The problem at this site is to satisfy several kinds of chemistry at once. A helix presents an arginine beside small polar and aliphatic side chains, a neighboring strand adds a greasy patch, and the surrounding loops offer carboxylates and backbone groups. Any polar group that a binder covers gives up water and needs a new partner.

The target is an iron-sulfur cluster biosynthesis protein, or one domain of it: MLTLTDNATAIVSTLVSRQTEAPDAGLRIHSTATPDADGGARLAVLVTADPEPQDQVVEVSGTRLFLDEEAATALDDKVLDAGVDEEGAVSFAVMPQAQVA

The starting binder is an antibody Fv: VH: EVQLQESGPSLVKPSQTLSLTCSVTGDSIRSNFYSWIRKFPGNKLEYMGYISFNGSTYYHPSLKSRISITRDTSKNQYYLQLNSVTTEDTATYYCASEIDFVWGAGTTVTVSS VL: DIVLTQSPATLSVTPGDSVSLSCRASQSNKKLFHWYQQKSHESPRLLIKYATTLSSGIPSRFSGSGSGTDFTLSINSVETEDFGMYFCQQHNKKPDTFGGGTKLEIK

A model of the two together, with the target as the first chain:
């Protein structure tokens, strides 16, 4: 199951709450047409009022992520981290979860 | 560690413009949502507005006609201007970072003749 | 605007007592709900974020619970440094709003 760091939770929840008043809004993570360097899907994000019909919906600390099929597969059992650089660009990093014995 | 400090006049006359500065250290003002919040006598808090990491602003509807929030990224500062003040604008003014949940110490502004 | 109603307005207790502070929202709210402590002449300090998550560096005697319209801050075994003002905040719908505060004072 995908989890978020505290910083990712704060950035995502603030982006969603500040950019829209739609009650079911969330951050959509989706594949793009442009593969990355090793042929895998490149993922992009956008704030949206509703999920697409086939999105997986994940709730984290009162905010929602909408994952398309490829994002759901790629992010399963991962940790999502986020930051905003000095140019104001939001970036995300994906990490493995720590194993629980 | 993000730190915020408010500065500006402690006394403003009615009908003048209140201008405050928030100095930010430990983070870039391009990397967060930064807000102004005020506390009236009697401890009532009012969210005044924010400036986002891309420079977009939001203002409380009751203040929209007379508030401005701006920034200077080269100084790592952001600013509050509140025009046409009255004694009802007497309050302690705080700047805050929304992602880090950090507030400045506050600066008390009295509007009086 | 979402109205946050805090109760009681004042809570007088002896150190060692356990207390609960209430914040009620006028509309159902996501867990974008935060609790702050403010002592005299200090900036507000975040205690609980997202209704239930303890902020870093905050003692474990503080906890948050609730969802929807009813939120609670609990302090187990109040210490002398805990006296002061407590505010709730909703961050879900613009404009952000705050409760009127609960003063926790020594009996």
């Amino acid at each position: 199951m995908l989890t978020l760091t505290d910083n990712a939770t704060a950035i995502v929840s603030t982006l969603v709450s500040r950019q829209t008043e739609a009650p079911d809004a969330g951050l959509r993570i989706h594949s793009t047409a442009t593969p990355d360097a090793d042929g895998g899907a490149r993922l992009a994000v956008l704030v949206t009022a509703d999920p697409e019909p086939q999105d997986q919906v994940v709730e984290v600390s009162g905010t929602r992520l909408f994952l398309d099929e490829e994002a759901a597969t790629a992010l399963d059992d991962k940790v999502l981290d986020a930051g905003v650089d000095e140019e104001g660009a939001v970036s995300f990093a994906v990490m493995p979860q720590a194993q629980v014995a | 560690e993000v730190q915020l400090q408010e500065s500006g006049p402690s006394l403003v006359k009615p009908s003048q413009t209140l201008s405050l500065t928030c100095s930010v250290t430990g983070d870039s003002i391009r990397s967060n949502f930064y807000s102004w919040i005020r506390k009236f006598p009697g401890n009532k808090l009012e969210y005044m507005g924010y400036i986002s990491f891309n420079g977009s602003t939001y203002y409380h509807p009751s203040l929209k006609s007379r508030i401005s929030i701006t920034r200077d990224t080269s100084k790592n500062q952001y600013y509050l201007q509140l025009n046409s003040v009255t004694t009802e604008d007497t309050a302690t003014y705080y700047c805050a970072s929304e992602i880090d949940f950090v507030w400045g110490a506050g600066t008390t502004v009295t509007v009086s003749s | 605007d979402i109205v946050l109603t805090q109760s009681p307005a004042t809570l007088s207790v002896t150190p060692g007592d356990s207390v609960s502070l209430s914040c009620r929202a006028s509309q159902s709210n996501k867990k974008l709900f935060h609790w702050y402590q403010q002592k005299s002449h200090e900036s507000p300090r975040l205690l609980i974020k997202y209704a239930t998550t303890l902020s870093s560096g905050i003692p474990s005697r503080f906890s948050g619970s609730g969802s929807g319209t009813d939120f609670t801050l609990s302090i187990n075994s109040v210490e002398t440094e805990d006296f002061g003002m407590y505010f709730c905040q909703q961050h879900n719908k613009k404009p952000d709003t705050f409760g009127g505060g609960t003063k926790l004072e020594i009996k």

All structures and binding effects described here come from prediction, and none from experiment. H: and L: mark the antibody's heavy and light chains, each numbered sequentially, and residues without a prefix belong to the target.

Initially, H:E98 and L:D96 form salt bridges with R18, while H:F33, H:Y47 and H:Y50 gather around it. H:F53 covers L15, V84, G88 and V90, and H:I99 rests on A10 and I11. The starting design is the first lead.

## Mutant 1

H:F53Y/L:Y50L/L:D96N gives a large predicted loss. No reliable pose emerges, so only the old contacts can guide interpretation. The mutations bring a hydroxyl to the greasy patch, take a ring away from T9 and S61, and neutralize a partner of R18. Any of these could be costly.

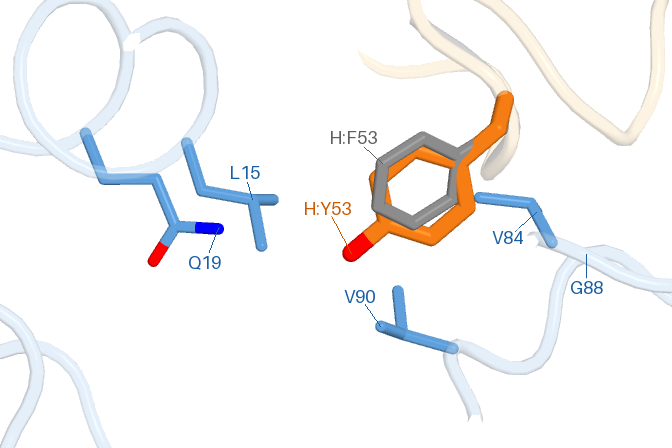
H:F53Y laid onto the earlier pose near L15, V84, G88 and V90, with the old side chain gray, the new one orange and target residues blue. The close-ups each come from a single predicted structure, whose polar contacts are dashed; only those that persist from model to model count as bonds in the text.

## Mutant 2

With H:F53L/L:K93R, computed binding goes up sharply, making this the current lead. The smaller leucine in CDR-H2 retains only the packing on V84, and L:R93 grazes E21 as the lysine did. Elsewhere, H:R30 trades its hydrogen bond to the E86 backbone for a salt bridge with E87, H:S28 takes up that backbone, and L:K94 pairs with E21. A small repositioning may improve these polar contacts, though neither mutation can be credited alone.

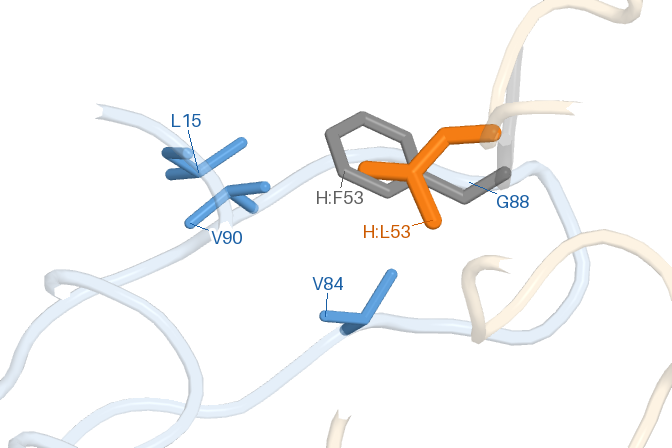
H:F53L beside L15, V84, G88 and V90.

## Mutant 3

H:Y34R/L:K30R/L:K31E is favored by the calculation and becomes the current lead. In CDR-L1, L:K30 bonded to the P23 backbone, whereas arginine, with more hydrogen-bond donors, links the backbones of A25 and G62. That bridge is a plausible source of the gain, since position H:34 makes no steady contact and L:31 only marginal ones. H:S31 loses a bond to the D85 backbone.

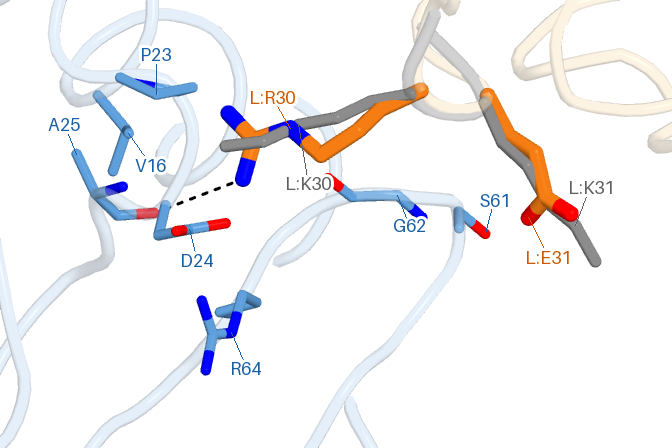
L:K30R and L:K31E near P23, A25, S61, G62 and R64.

## Mutant 4

The predicted effect of H:R30T/L:H91F/L:K94S is negative. H:T30 bonds to the E86 backbone but gives up the E87 salt bridge. In CDR-L3, phenylalanine cannot reproduce the histidine's hydrogen bond to S17, and serine lacks the lysine's reach to E21 and the R18 backbone. The loss may reflect these polar contacts disappearing together.

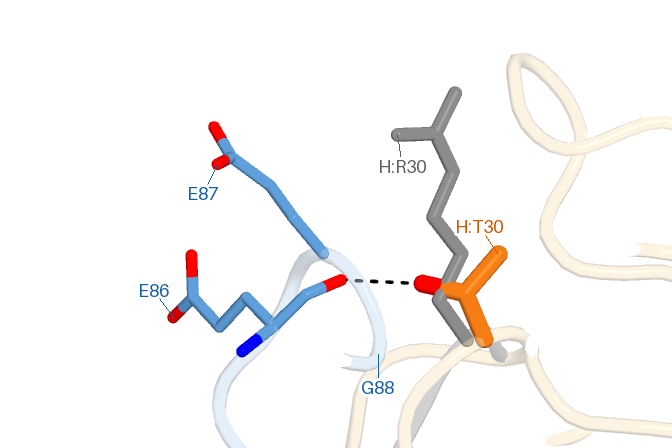
H:R30T beside E86, E87 and G88.

## Mutant 5

H:S28R/H:E98Y/L:D96E is strongly disfavored by the calculation, which finds no dependable pose. H:S28 had bonded to the E86 backbone, and both acids had paired with R18. Replacing one carboxylate with a bulky neutral ring and lengthening the other probably disrupts the arginine's binding site.

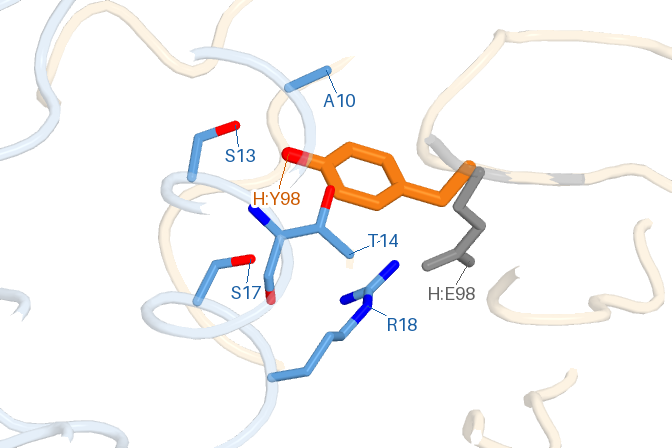
H:E98Y laid onto the earlier pose near T14, S17 and R18.

## Mutant 6

Computed binding goes down with H:Y50G/H:L53F. Glycine removes a tyrosine that lay against R18 and bonded to its backbone, and H:F33 loses contact with L15. Restoring phenylalanine adds L15 and V90 to the contacts of position H:53, yet this broader coverage does not rescue the pair.

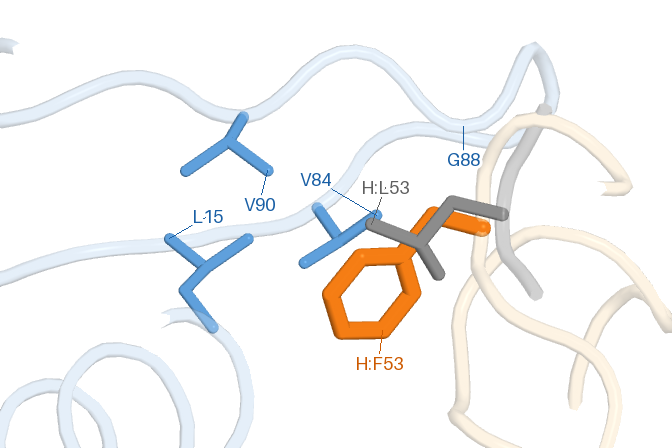
H:L53F beside L15, V84, G88 and V90.

## Mutant 7

L:L32V/L:R93K leaves predicted binding about the same. Valine, like leucine, only skims S13, S17 and G62, while lysine exchanges packing on P23 for a faint contact with E21. These conservative changes appear to lie at a forgiving edge of the interface.

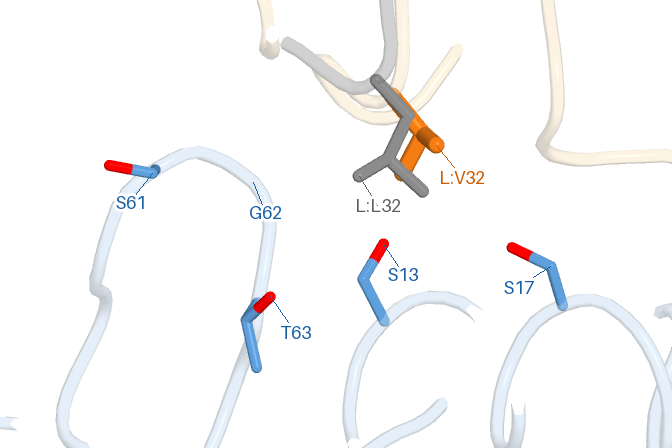
L:L32V near S13, S17, S61, G62 and T63.

## Mutant 8

A large predicted loss follows H:F33M/L:L32Y/L:D96E, and the complex cannot be placed reliably. Methionine replaces a rigid ring that spanned T14, L15 and R18, and tyrosine adds bulk near S13 and G62. L:D96E recurs from mutant 5, raising the suspicion that the R18 salt bridge depends on length as well as charge.

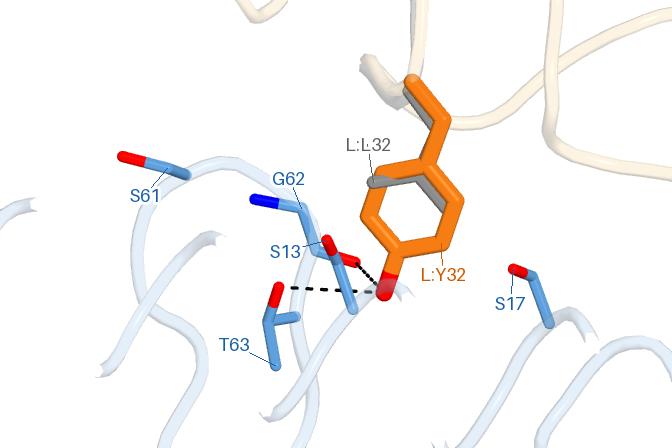
L:L32Y near S13, S17, S61, G62 and T63.

## Mutant 9

The calculation is essentially indifferent to H:L53I/L:R30K/L:Y50R. In CDR-L2, L:R50 still packs on T9 and S61, exchanges a hydrogen bond to S13 for one to S61, and pairs with D6. However, L:K30 merely rests on P23 instead of bridging A25 and G62, H:I53 sits loosely on the greasy patch, and L:K94 loses E21. Gains and losses may cancel.

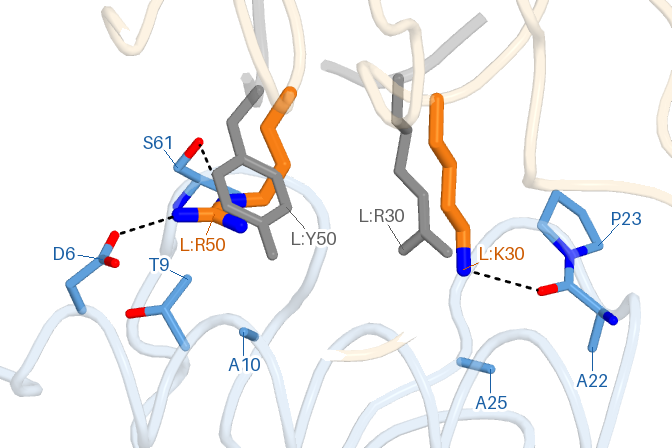
L:Y50R and L:R30K with D6, T9, P23, A25 and S61.

## Mutant 10

For L:E31K/L:H91D, the predicted effect is neutral. Position L:31 stays at the fringe of S61 and G62 with either charge. L:D91 gives up the hydrogen bond to S17 and forms no salt bridge with nearby R18, a reminder that opposite charges need suitable geometry to pair.

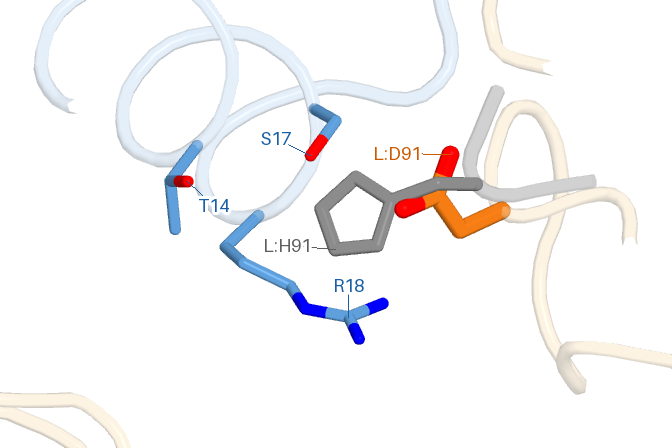
L:H91D near T14, S17 and R18.

## Mutant 11

Computed binding holds steady with H:S28R/L:L32S. H:R28 lies against E86 without the serine's backbone bond, while L:S32 gains a hydrogen bond to S13, perhaps in compensation. Because H:S28R is tolerated here, the two acid mutations become the likelier causes of the loss in mutant 5.

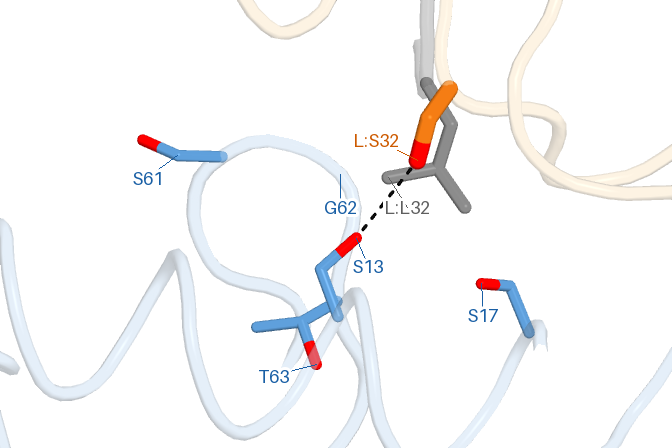
L:L32S near S13, S17, S61, G62 and T63.

## Mutant 12

H:I29V/H:E98D/H:F101R brings a predicted gain and becomes the current lead. In CDR-H3, the shorter H:D98 preserves the R18 salt bridge, and H:R101 just reaches T14 where phenylalanine made no steady contact. Position H:29 stays out of contact. L:H91 gains a bond to S13, and H:S31 trades packing on V84 for a bond to the D85 backbone. Aspartate may hold R18 with less flexibility, but its contribution is not isolated.

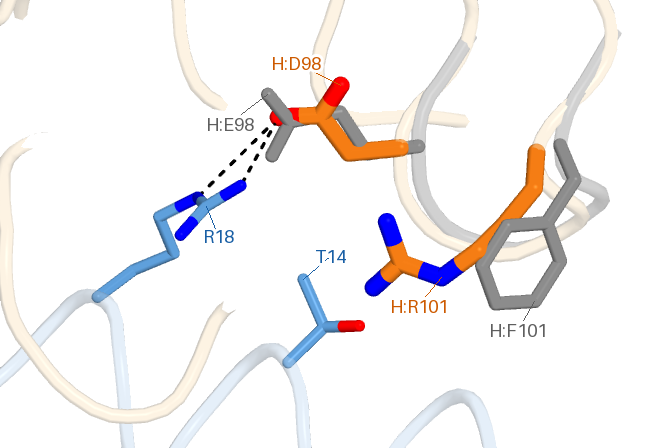
H:E98D and H:F101R beside T14 and R18.

## Mutant 13

With H:Y50D/H:I99F/L:R93T, computed binding goes down steeply. H:D50 scarcely meets R18, losing the tyrosine's packing and backbone bond, and L:T93 leaves P23. H:F99 keeps A10, I11 and T14 and adds V84, although its bulk could shift the fit. As in mutant 6, a loss accompanies removal of H:Y50, and an extra acid seems a poor substitute for the ring.

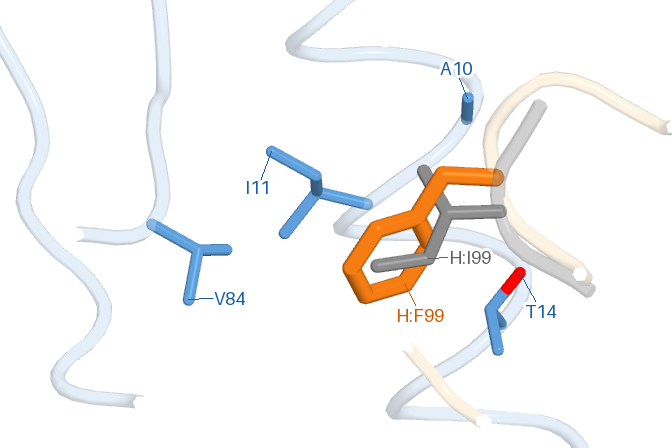
H:I99F against A10, I11, T14 and V84.

## Mutant 14

The predicted effect of H:F33N/H:L53K/L:Y50R is strongly negative, with no trustworthy pose. L:Y50R was tolerated in mutant 9, so suspicion falls on the heavy chain. There, a polar amide and a charged amine replace nonpolar side chains that covered L15 and V84, surfaces with little to offer either group.

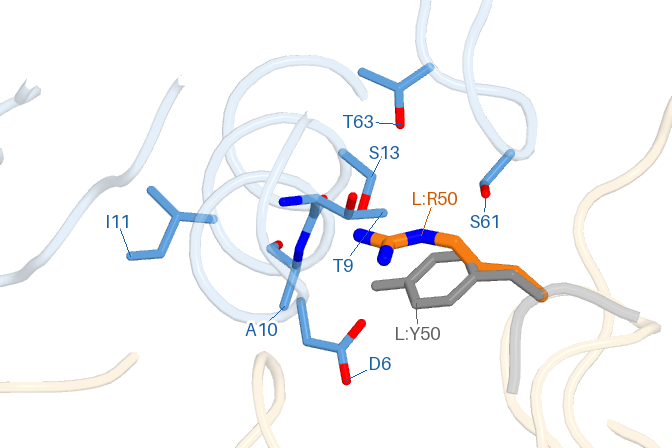
L:Y50R laid onto the earlier pose near D6, T9, S13 and S61.

## Mutant 15

L:H91D/L:K94L produces no clear predicted change. L:D91 keeps a main-chain hydrogen bond to S17 but loses S13. L:L94 packs on R18 in place of the lysine's backbone bond and E21 salt bridge. That ion pair appears dispensable, perhaps because water competes for it or the new packing compensates.

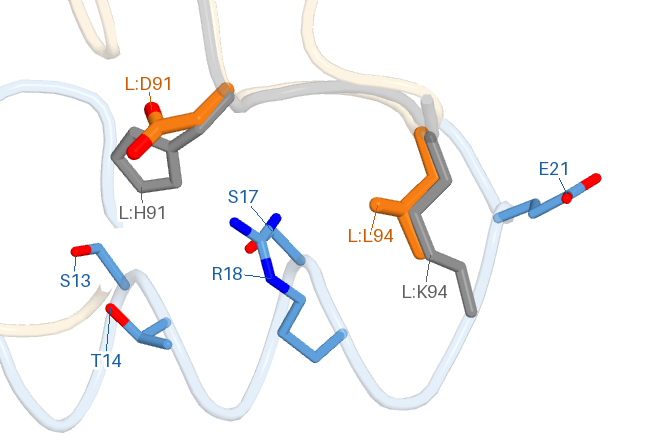
L:H91D and L:K94L near S13, S17, R18 and E21.

## Mutant 16

L:H91D/L:N92F is neither favored nor disfavored by the calculation. Aspartate loses the histidine's bonds to S13 and S17, and position L:92 moves from brushing S17 to brushing P23. The contacts do not explain why these lost bonds seem to cost so little.

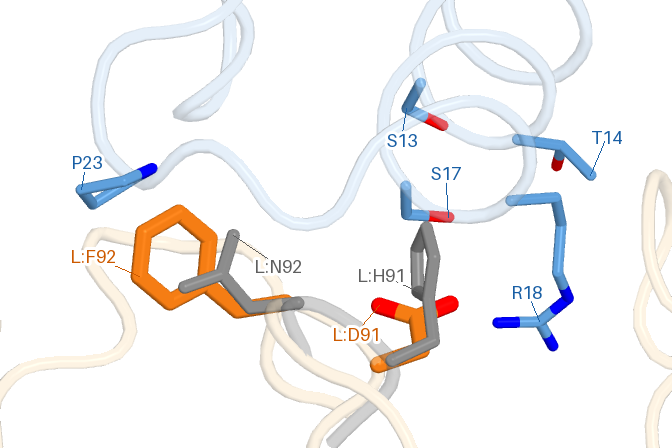
L:H91D and L:N92F near S13, S17, R18 and P23.

## Mutant 17

H:S28T/L:D96L results in a large predicted loss. Threonine preserves both the packing on E86 and the bond to its backbone. Leucine, however, abolishes a salt bridge with R18, and H:Y47 also loses its hydrogen bond to that arginine. With the contacts at H:28 intact, L:D96L is the probable cause.

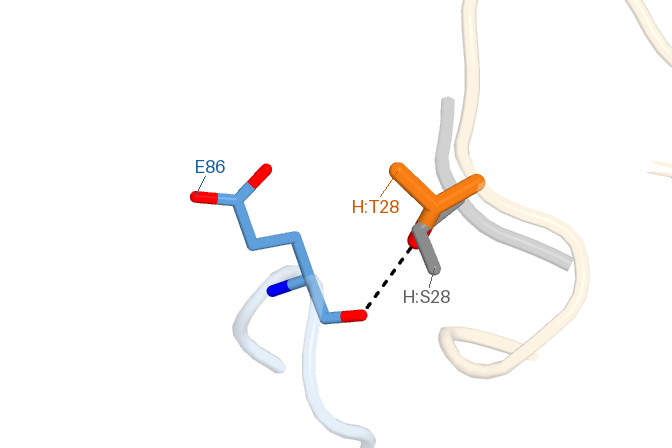
H:S28T beside E86.

## Mutant 18

Computed binding drops heavily with H:S28E/H:D98T/H:R101F, and no pose is convincing. Glutamate brings negative charge toward E86, threonine removes a carboxylate from R18, and phenylalanine replaces a slight contact with T14. Since earlier leads carried H:F101, the first two mutations are the stronger suspects.

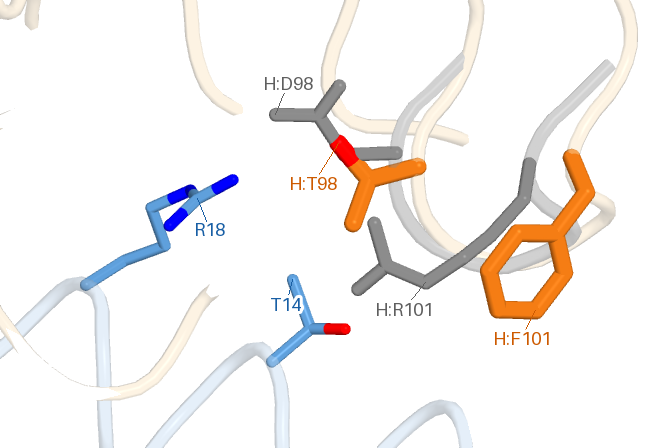
H:D98T and H:R101F laid onto the earlier pose near T14 and R18.

## What the site asks of a binder

The best design is mutant 12, which carries H:I29V/H:Y34R/H:F53L/H:E98D/H:F101R/L:K30R/L:K31E/L:K93R. It has a confidently modelled interface and a large predicted gain over the start.

Its sequence is: VH: EVQLQESGPSLVKPSQTLSLTCSVTGDSVRSNFRSWIRKFPGNKLEYMGYISLNGSTYYHPSLKSRISITRDTSKNQYYLQLNSVTTEDTATYYCASDIDRVWGAGTTVTVSS VL: DIVLTQSPATLSVTPGDSVSLSCRASQSNRELFHWYQQKSHESPRLLIKYATTLSSGIPSRFSGSGSGTDFTLSINSVETEDFGMYFCQQHNRKPDTFGGGTKLEIK

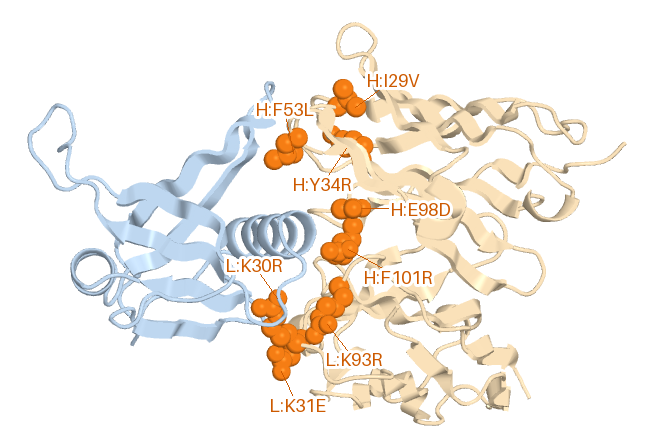
The whole final complex, with the target pale blue, the binder pale orange and side chains that differ from the start as orange spheres.

Above all, the predictions favor enclosing R18 with two carboxylates and aromatic rings. That means aspartate at L:96, an acid at H:98 (aspartate in the best design), phenylalanine at H:33 and tyrosine at H:50, with H:Y47 adding a hydrogen bond. Every mutant that removes either acid, lengthens L:D96, or replaces H:F33 or H:Y50 is disfavored, although each carries other mutations too.

Beside this core, the predictions favor moderate aliphatic side chains: leucine or isoleucine at H:53 near V84, and isoleucine at H:99 over A10, I11 and T14. Hydrogen-bond donors suit the flanking loops, with H:S28 at the E86 backbone and L:R30 bridging A25 and G62. Positions L:31, L:32 and L:91 through L:94 accept some substitutions with little computed effect.

The changes to avoid are those that strip charge or aromatic cover from R18 and, less certainly, those that put polar groups on the L15 and V84 patch or an acid beside E86. Extra contacts elsewhere have not offset such changes in these predictions.